# Changing an antibody against a Flavobacterium protein

The target is a T9SS type A sorting domain-containing protein from an unclassified Flavobacterium, possibly just one domain of it.

Target sequence (residues unprefixed): MLKIILSPNPTSRFLNLNFKSQGKKGKLKVINTSGQIILEKNIFSQNGIFQDQFDVSRLNNGVYILLVQDEKKGDCKKFIKQ

Starting antibody Fv (heavy chain H:, light chain L:, each numbered sequentially): VH: EVQLQQSGPVLVKPGASVKISCKASGYDFTDHNMHWVRQSNGKSLEWIGRIDPENGKTSYKHNFKDKASLTVDKSSSTAYMELHSLTSEDSAVYYCARNILFYWGQGTTLTVSS VL: QAVVTQESALTTSPGETVTLTCRSSTGAITEYNVVNWVQEKPDHLFTGLIAGRDVRTPGVPARFSGSLIGDKAALTITGAQTEDEAIYFCALVINGEWVFGGGTKLTVL

The predicted pose of the binder on its target:
Amino acid sequence: MLKIILSPNPTSRFLNLNFKSQGKKGKLKVINTSGQIILEKNIFSQNGIFQDQFDVSRLNNGVYILLVQDEKKGDCKKFIKQ
Amino acid sequence: EVQLQQSGPVLVKPGASVKISCKASGYDFTDHNMHWVRQSNGKSLEWIGRIDPENGKTSYKHNFKDKASLTVDKSSSTAYMELHSLTSEDSAVYYCARNILFYWGQGTTLTVSS
Amino acid sequence: QAVVTQESALTTSPGETVTLTCRSSTGAITEYNVVNWVQEKPDHLFTGLIAGRDVRTPGVPARFSGSLIGDKAALTITGAQTEDEAIYFCALVINGEWVFGGGTKLTVL
């Protein structure tokens, strides 16, 4: 089971993603409240940890869902842009 | 391990209101929206609405806006759906499901009969 | 008003590859749509299989995969097993609301 850490939340600009997984390759998607996937990118682990930072300053203010997966399974977490 | 435990089956008469509970465990309750869905007599699933347990904010499918009221109790990690002015057409199995429909409760059978 | 359409029933055999499809009345399903697949087994047991087009829920066997085929979403079971006999629903988010298909009854003989 993926334990997703997002910080800061809420955020105005940078969102830091951290989750532990045995996988080496992963993917993330950002979903807006209308149900659109507005960002999709590949991510890669180092020492069993997936880490990424991305700039959300250009997103409209509101609630988003981050959907992440390793090679086998995924989970999601809510974040707030303000 | 994520678990959603719903309250037991309910038999009521037309015009009644009922409140269905969904107790969450295995995750931080306020990190995920809770959705409610029903299935009527082998028909397709109907999305009823969702609630953000952090702030209590709700969104409903249009035809359920006057039928359902969603609430949460953060201290018990429990989501609630109250159903109003019940008719026999509301007889169904009702489910809670964690965002983004990854985990489902076991269902609550509601029977509305005269 | 959106209608999500699925095959009503499909039959396969153990070891065969079977593909279930999901179509939206609002237009083509694209890489920007959120599409989920949910399995219902006989004791009213609902399990999320696939979220966000192609992401498997924890515990879901690798034989289940989600994709797009033309204008439709698809769930493929590669090497179907007798335990995969179930009803499969697709769900789309359309204007911020979940819309479910009618479900496909998969029989594995």

Every structure and outcome here comes from computation, and none was measured in an experiment.

Step 1. What happens with D to G at position H:31 and G to D at position L:96? Prediction: the modelled interaction gets weaker, so the starting design remains the reference. H:31 gives up its salt bridge with K77, and L:96 its backbone hydrogen bond with S34. Either loss could be responsible.

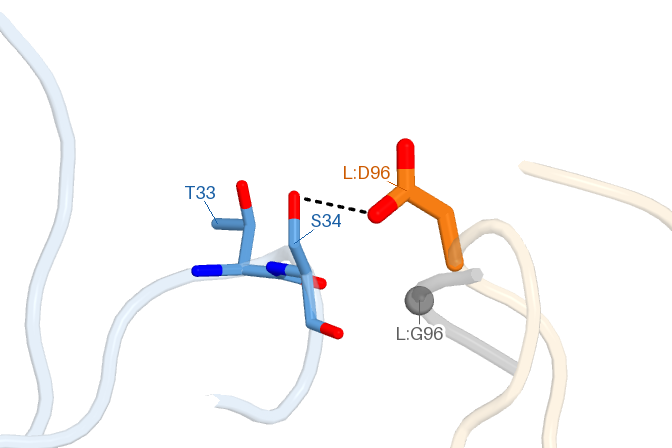
G to D at position L:96 beside T33 and S34, with the old side chain gray, the new one orange and target residues blue. Here and below, any dashes link polar atoms that lie close in one sampled model; a bond that most other predictions lack is treated as absent in the text.

Step 2. How does N to E at position H:99 fare? Prediction: it outperforms in silico and becomes the reference. The asparagine only grazed I65 and C76, while the longer glutamate rests against I65. No new salt bridge appears, so extra reach may be what helps.

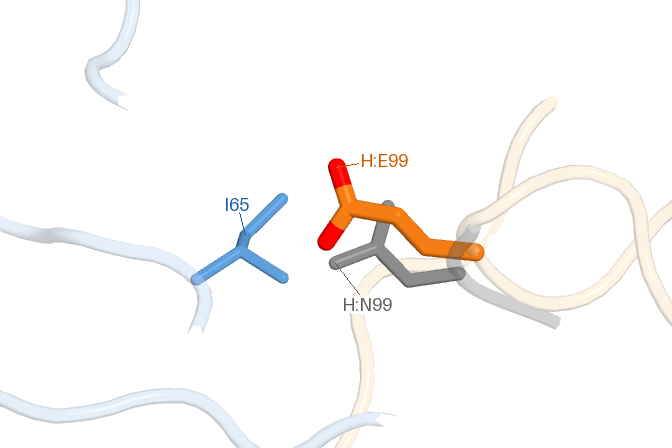
N to E at position H:99, with I65.

Step 3. What about H to L at position H:32 with V to E at position L:34? Prediction: the pair destabilizes the complex. The leucine keeps C76 and adds K77, but L:34 loses I37. A charge plausibly suits the greasy I31 and I37 patch less than valine does, though neither change is tested alone.

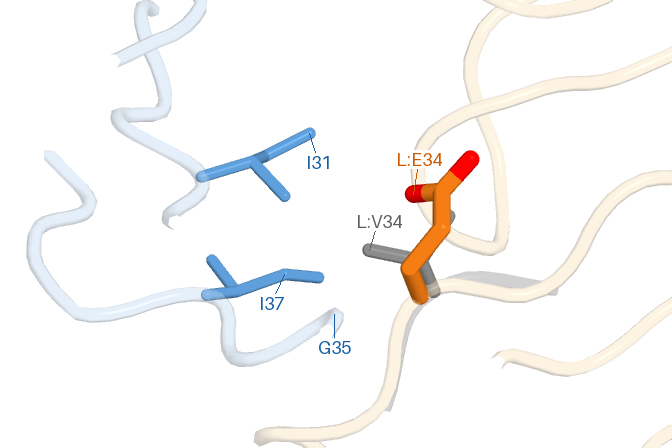
V to E at position L:34, with I31, G35 and I37.

Step 4. What follows from E to T at position L:31 and Y to R at position L:32? Prediction: the modelled interaction strengthens, and both changes join the reference. L:31 still only brushes I37 and E40, and L:32 keeps its backbone hydrogen bond with I37. Making this loop more positive near the acidic E40 may help. Elsewhere, L:R56 gains a hydrogen bond to the K72 backbone.

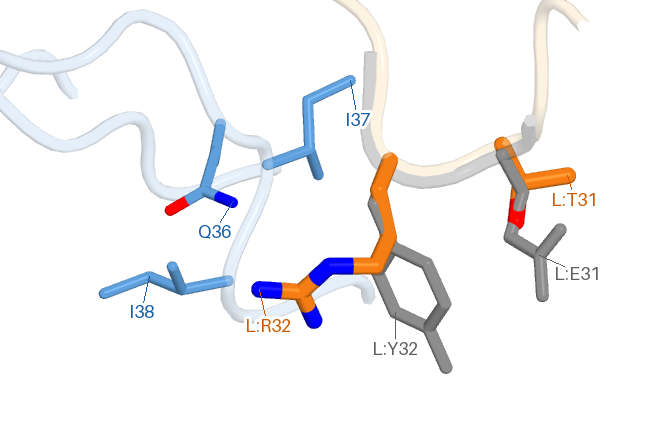
E to T at position L:31 and Y to R at position L:32, with Q36, I37 and I38.

Step 5. What does N to D at position H:33 do? Prediction: essentially nothing, and the reference stays. A glancing contact with K78 becomes a salt bridge. That lysine already pairs with H:D52, so another acid may have little to add.

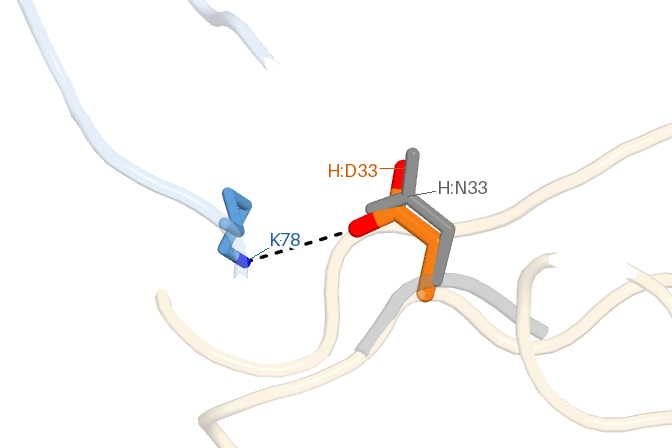
N to D at position H:33, with K78.

Step 6. How do H to F at position H:32 and R to Y at position L:32 compare? Prediction: they underperform in silico. H:32 still lies against C76 and L:32 still bonds to the I37 backbone, but L:G52 loses its hydrogen bond to K29. The cost could come from giving up either the polar histidine or the recently added arginine.

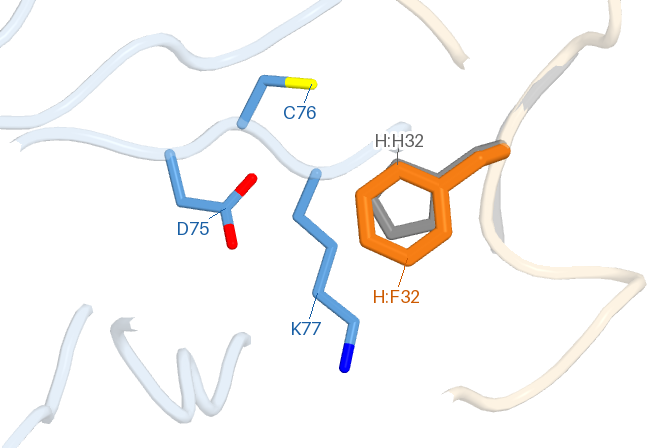
H to F at position H:32, with D75, C76 and K77.

Step 7. What comes of P to S at position H:53 and R to K at position L:56? Prediction: the design draws level with the reference and is not kept. H:53 stays at the fringe of K78. The lysine retains the backbone pairing with G74 but drops arginine's hydrogen bonds to the E71 and K72 backbones. Those may be dispensable, or offset by a new bond from H:N33 to K78.

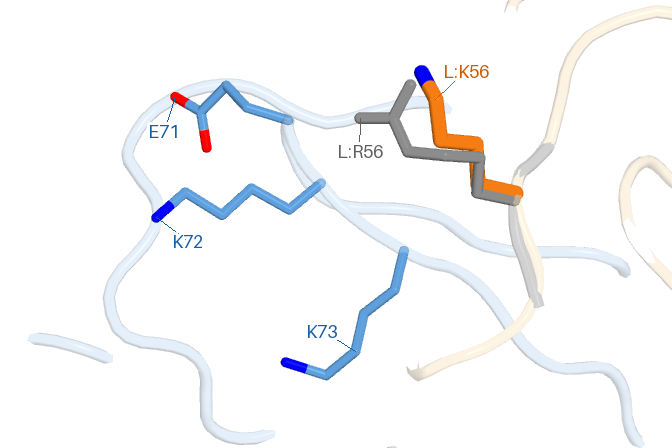
R to K at position L:56, with E71, K72 and K73.

Step 8. What about G to S at position H:26 and D to Y at position H:31? Prediction: the modelled interaction weakens. H:26 loses a faint contact with M1. The tyrosine leans on K77 and bonds to K78 through its backbone, but cannot form aspartate's salt bridge. As in step 1, that missing charge is a plausible cause.

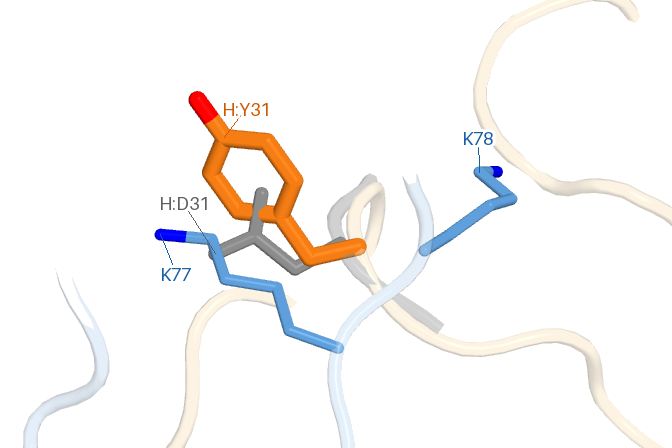
D to Y at position H:31, with K77 and K78.

Step 9. How does the complex respond to Y to W at position H:27 and G to D at position L:52? Prediction: it is strongly destabilized. The aspartate gains a salt bridge with K29 and presses against I37 and L67, while H:27 loses M1 and H:I100 loses L67. A charged side chain may crowd a spot that suits glycine, although the tryptophan could share the blame.

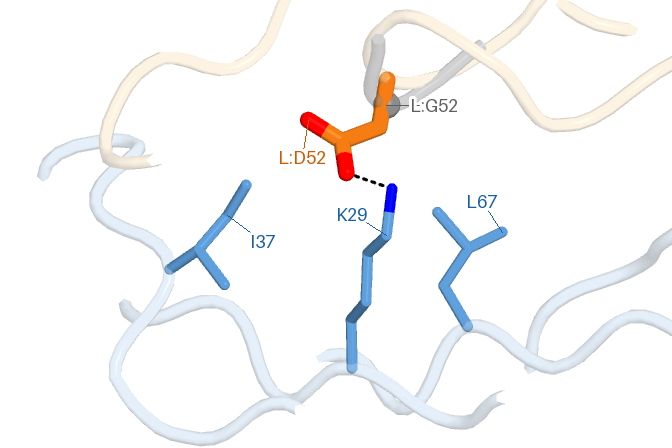
G to D at position L:52, with K29, I37 and L67.

Step 10. What is the effect of N to H at position L:33? Prediction: the modelled interaction holds steady, and the reference is unchanged. Both side chains merely skim G35 and I37, suggesting that this position contributes little.

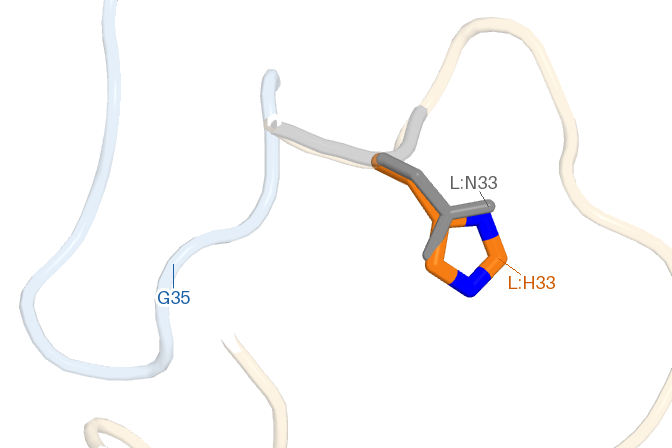
N to H at position L:33, with G35.

Step 11. What happens with D to L at position H:31 and D to N at position L:54? Prediction: the pair underperforms by a wide margin in silico. The leucine touches K77 without pairing with its charge, and the salt bridge from L:54 to K29 is reduced to a hydrogen bond. H:I100 also loses L67. Neutralizing both lysine partners probably explains the drop, but their shares cannot be separated.

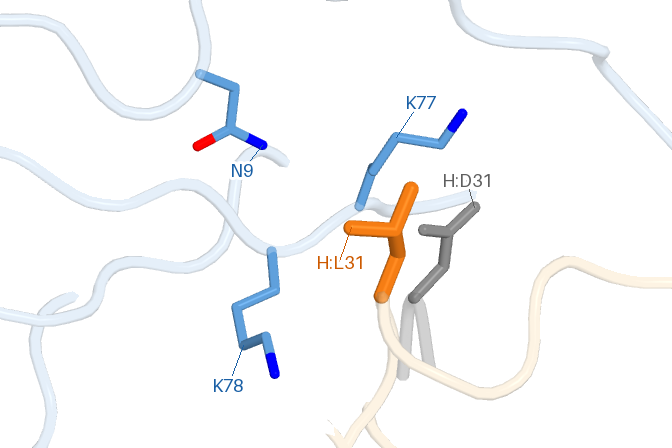
D to L at position H:31, with N9, K77 and K78.

Step 12. How do Y to H at position H:103 and T to S at position L:57 fare? Prediction: they roughly match the reference and are not adopted. H:103 loses a marginal contact with D75, and L:57 stays at the edge of K73. H:F102 also slips away from L67 and D75 at no evident net cost.

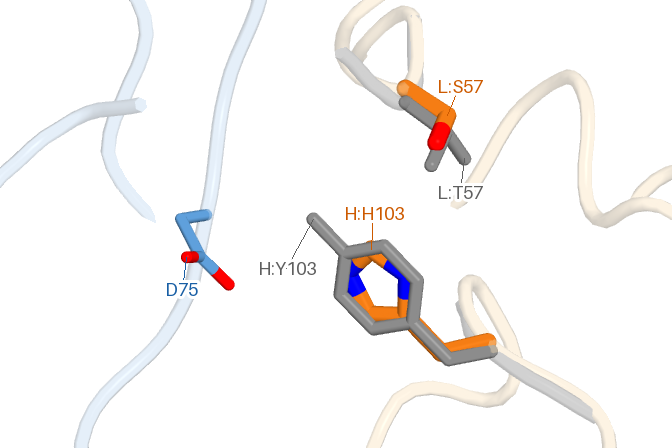
Y to H at position H:103 and T to S at position L:57, with D75.

Step 13. What does F to P at position H:102 do? Prediction: it destabilizes the complex. The ring lay across L67, G74, D75 and C76, whereas proline makes no lasting contact, and H:I100 loses L67 too. Proline's short reach and constrained backbone may both disturb this CDR-H3 loop.

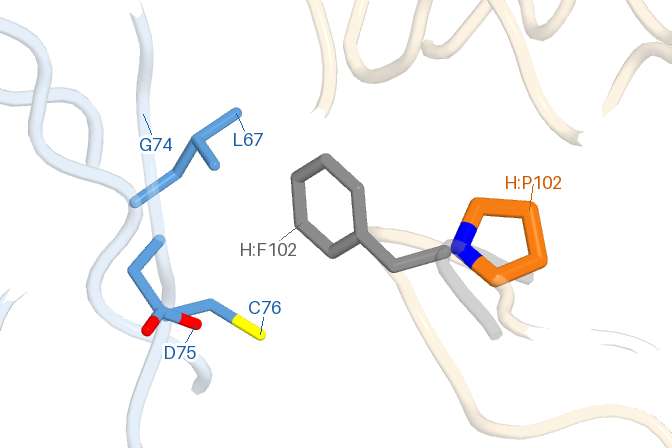
F to P at position H:102, with L67, G74, D75 and C76.

Step 14. And F to M at position H:102 with V to A at position L:93? Prediction: the modelled interaction gets stronger, making this the new reference. Methionine touches only D75, alanine keeps valine's contact with G35, and L:P58 picks up M1. These contacts do not readily explain the gain, and neither change can be credited alone. An aromatic ring at H:102 does appear optional.

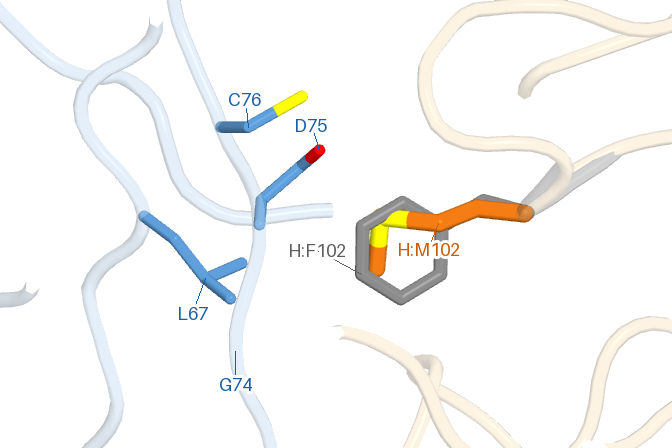
F to M at position H:102, with L67, G74, D75 and C76.

Step 15. What about D to E at position H:31 and N to R at position H:33? Prediction: there is no clear difference in silico, so the reference stands. Glutamate loses the backbone bond with K78 but preserves the K77 salt bridge, consistent with charge mattering more than length here. The arginine only grazes V63, I65 and K78.

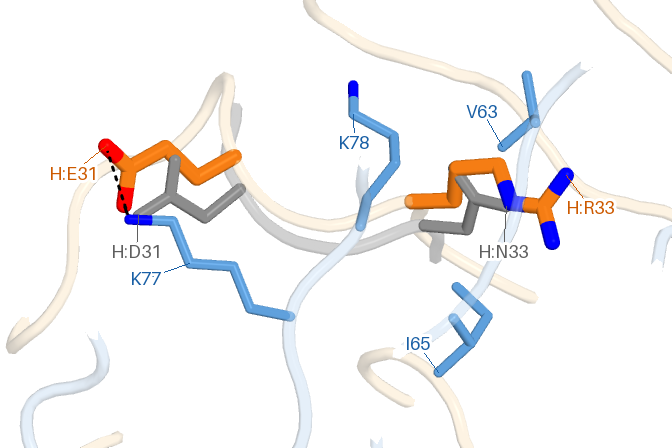
D to E at position H:31 and N to R at position H:33, with V63, I65, K77 and K78.

Step 16. How does V to I at position L:55 compare? Prediction: it underperforms the reference in silico. Isoleucine keeps L67, Q69 and G74 and also reaches K29, while L:V34 loses G35. The added bulk may nudge the light chain out of a snug fit.

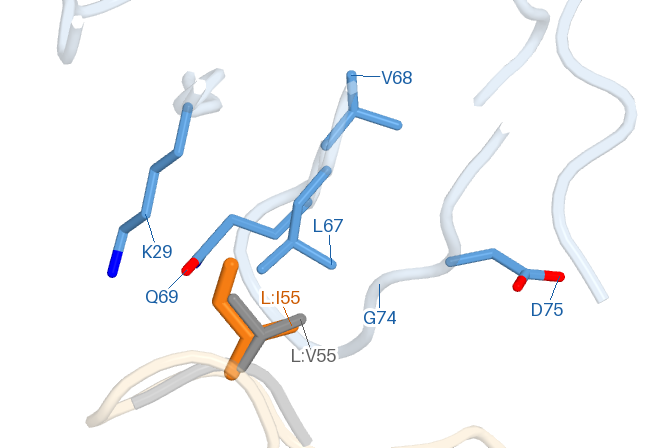
V to I at position L:55, with K29, L67, V68, Q69, G74 and D75.

The best design overall comes from step 14 and far outperforms the start in silico, with a confidently predicted interface. It carries E at H:99, M at H:102, T at L:31, R at L:32 and A at L:93.

Final sequences: VH: EVQLQQSGPVLVKPGASVKISCKASGYDFTDHNMHWVRQSNGKSLEWIGRIDPENGKTSYKHNFKDKASLTVDKSSSTAYMELHSLTSEDSAVYYCAREILMYWGQGTTLTVSS VL: QAVVTQESALTTSPGETVTLTCRSSTGAITTRNVVNWVQEKPDHLFTGLIAGRDVRTPGVPARFSGSLIGDKAALTITGAQTEDEAIYFCALAINGEWVFGGGTKLTVL

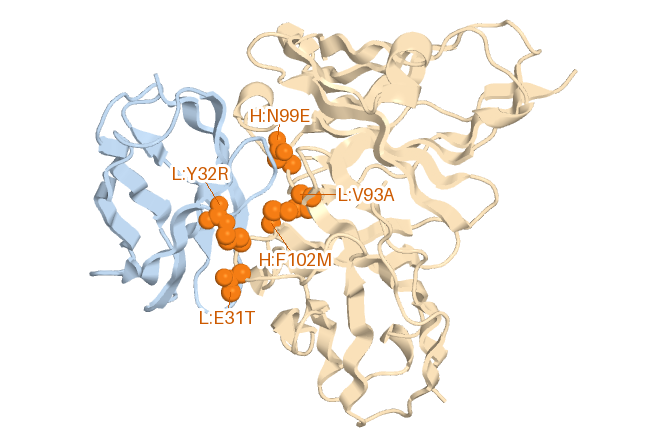
The final complex, with the target pale blue, the binder pale orange and side chains that differ from the start as orange spheres.

What does this target want? The predictions favor acids facing its lysines: D or E at H:31 for K77, and D at L:54 for K29. Salt bridges from H:D52 to K78, H:R98 to D75 and L:R53 to E40 also persist, though these positions were never varied.

Between the charges, the models favor close packing: E at H:99 against I65, V at L:34 against I31 and I37, and V at L:55 against L67, with H:I100 alongside. They also favor keeping histidine at H:32 by C76, and the T and R pair at L:31 and L:32. H:102 accepts F or M. Backbone hydrogen bonds to S34, I37 and G74 anchor the light chain.

The predictions argue against proline at H:102 and isoleucine at L:55. Less certainly, since those changes came in pairs, they disfavor neutralizing H:31 or L:54 and placing acids at L:34, L:52 or L:96. A new salt bridge or extra contact does not by itself guarantee a stronger predicted complex.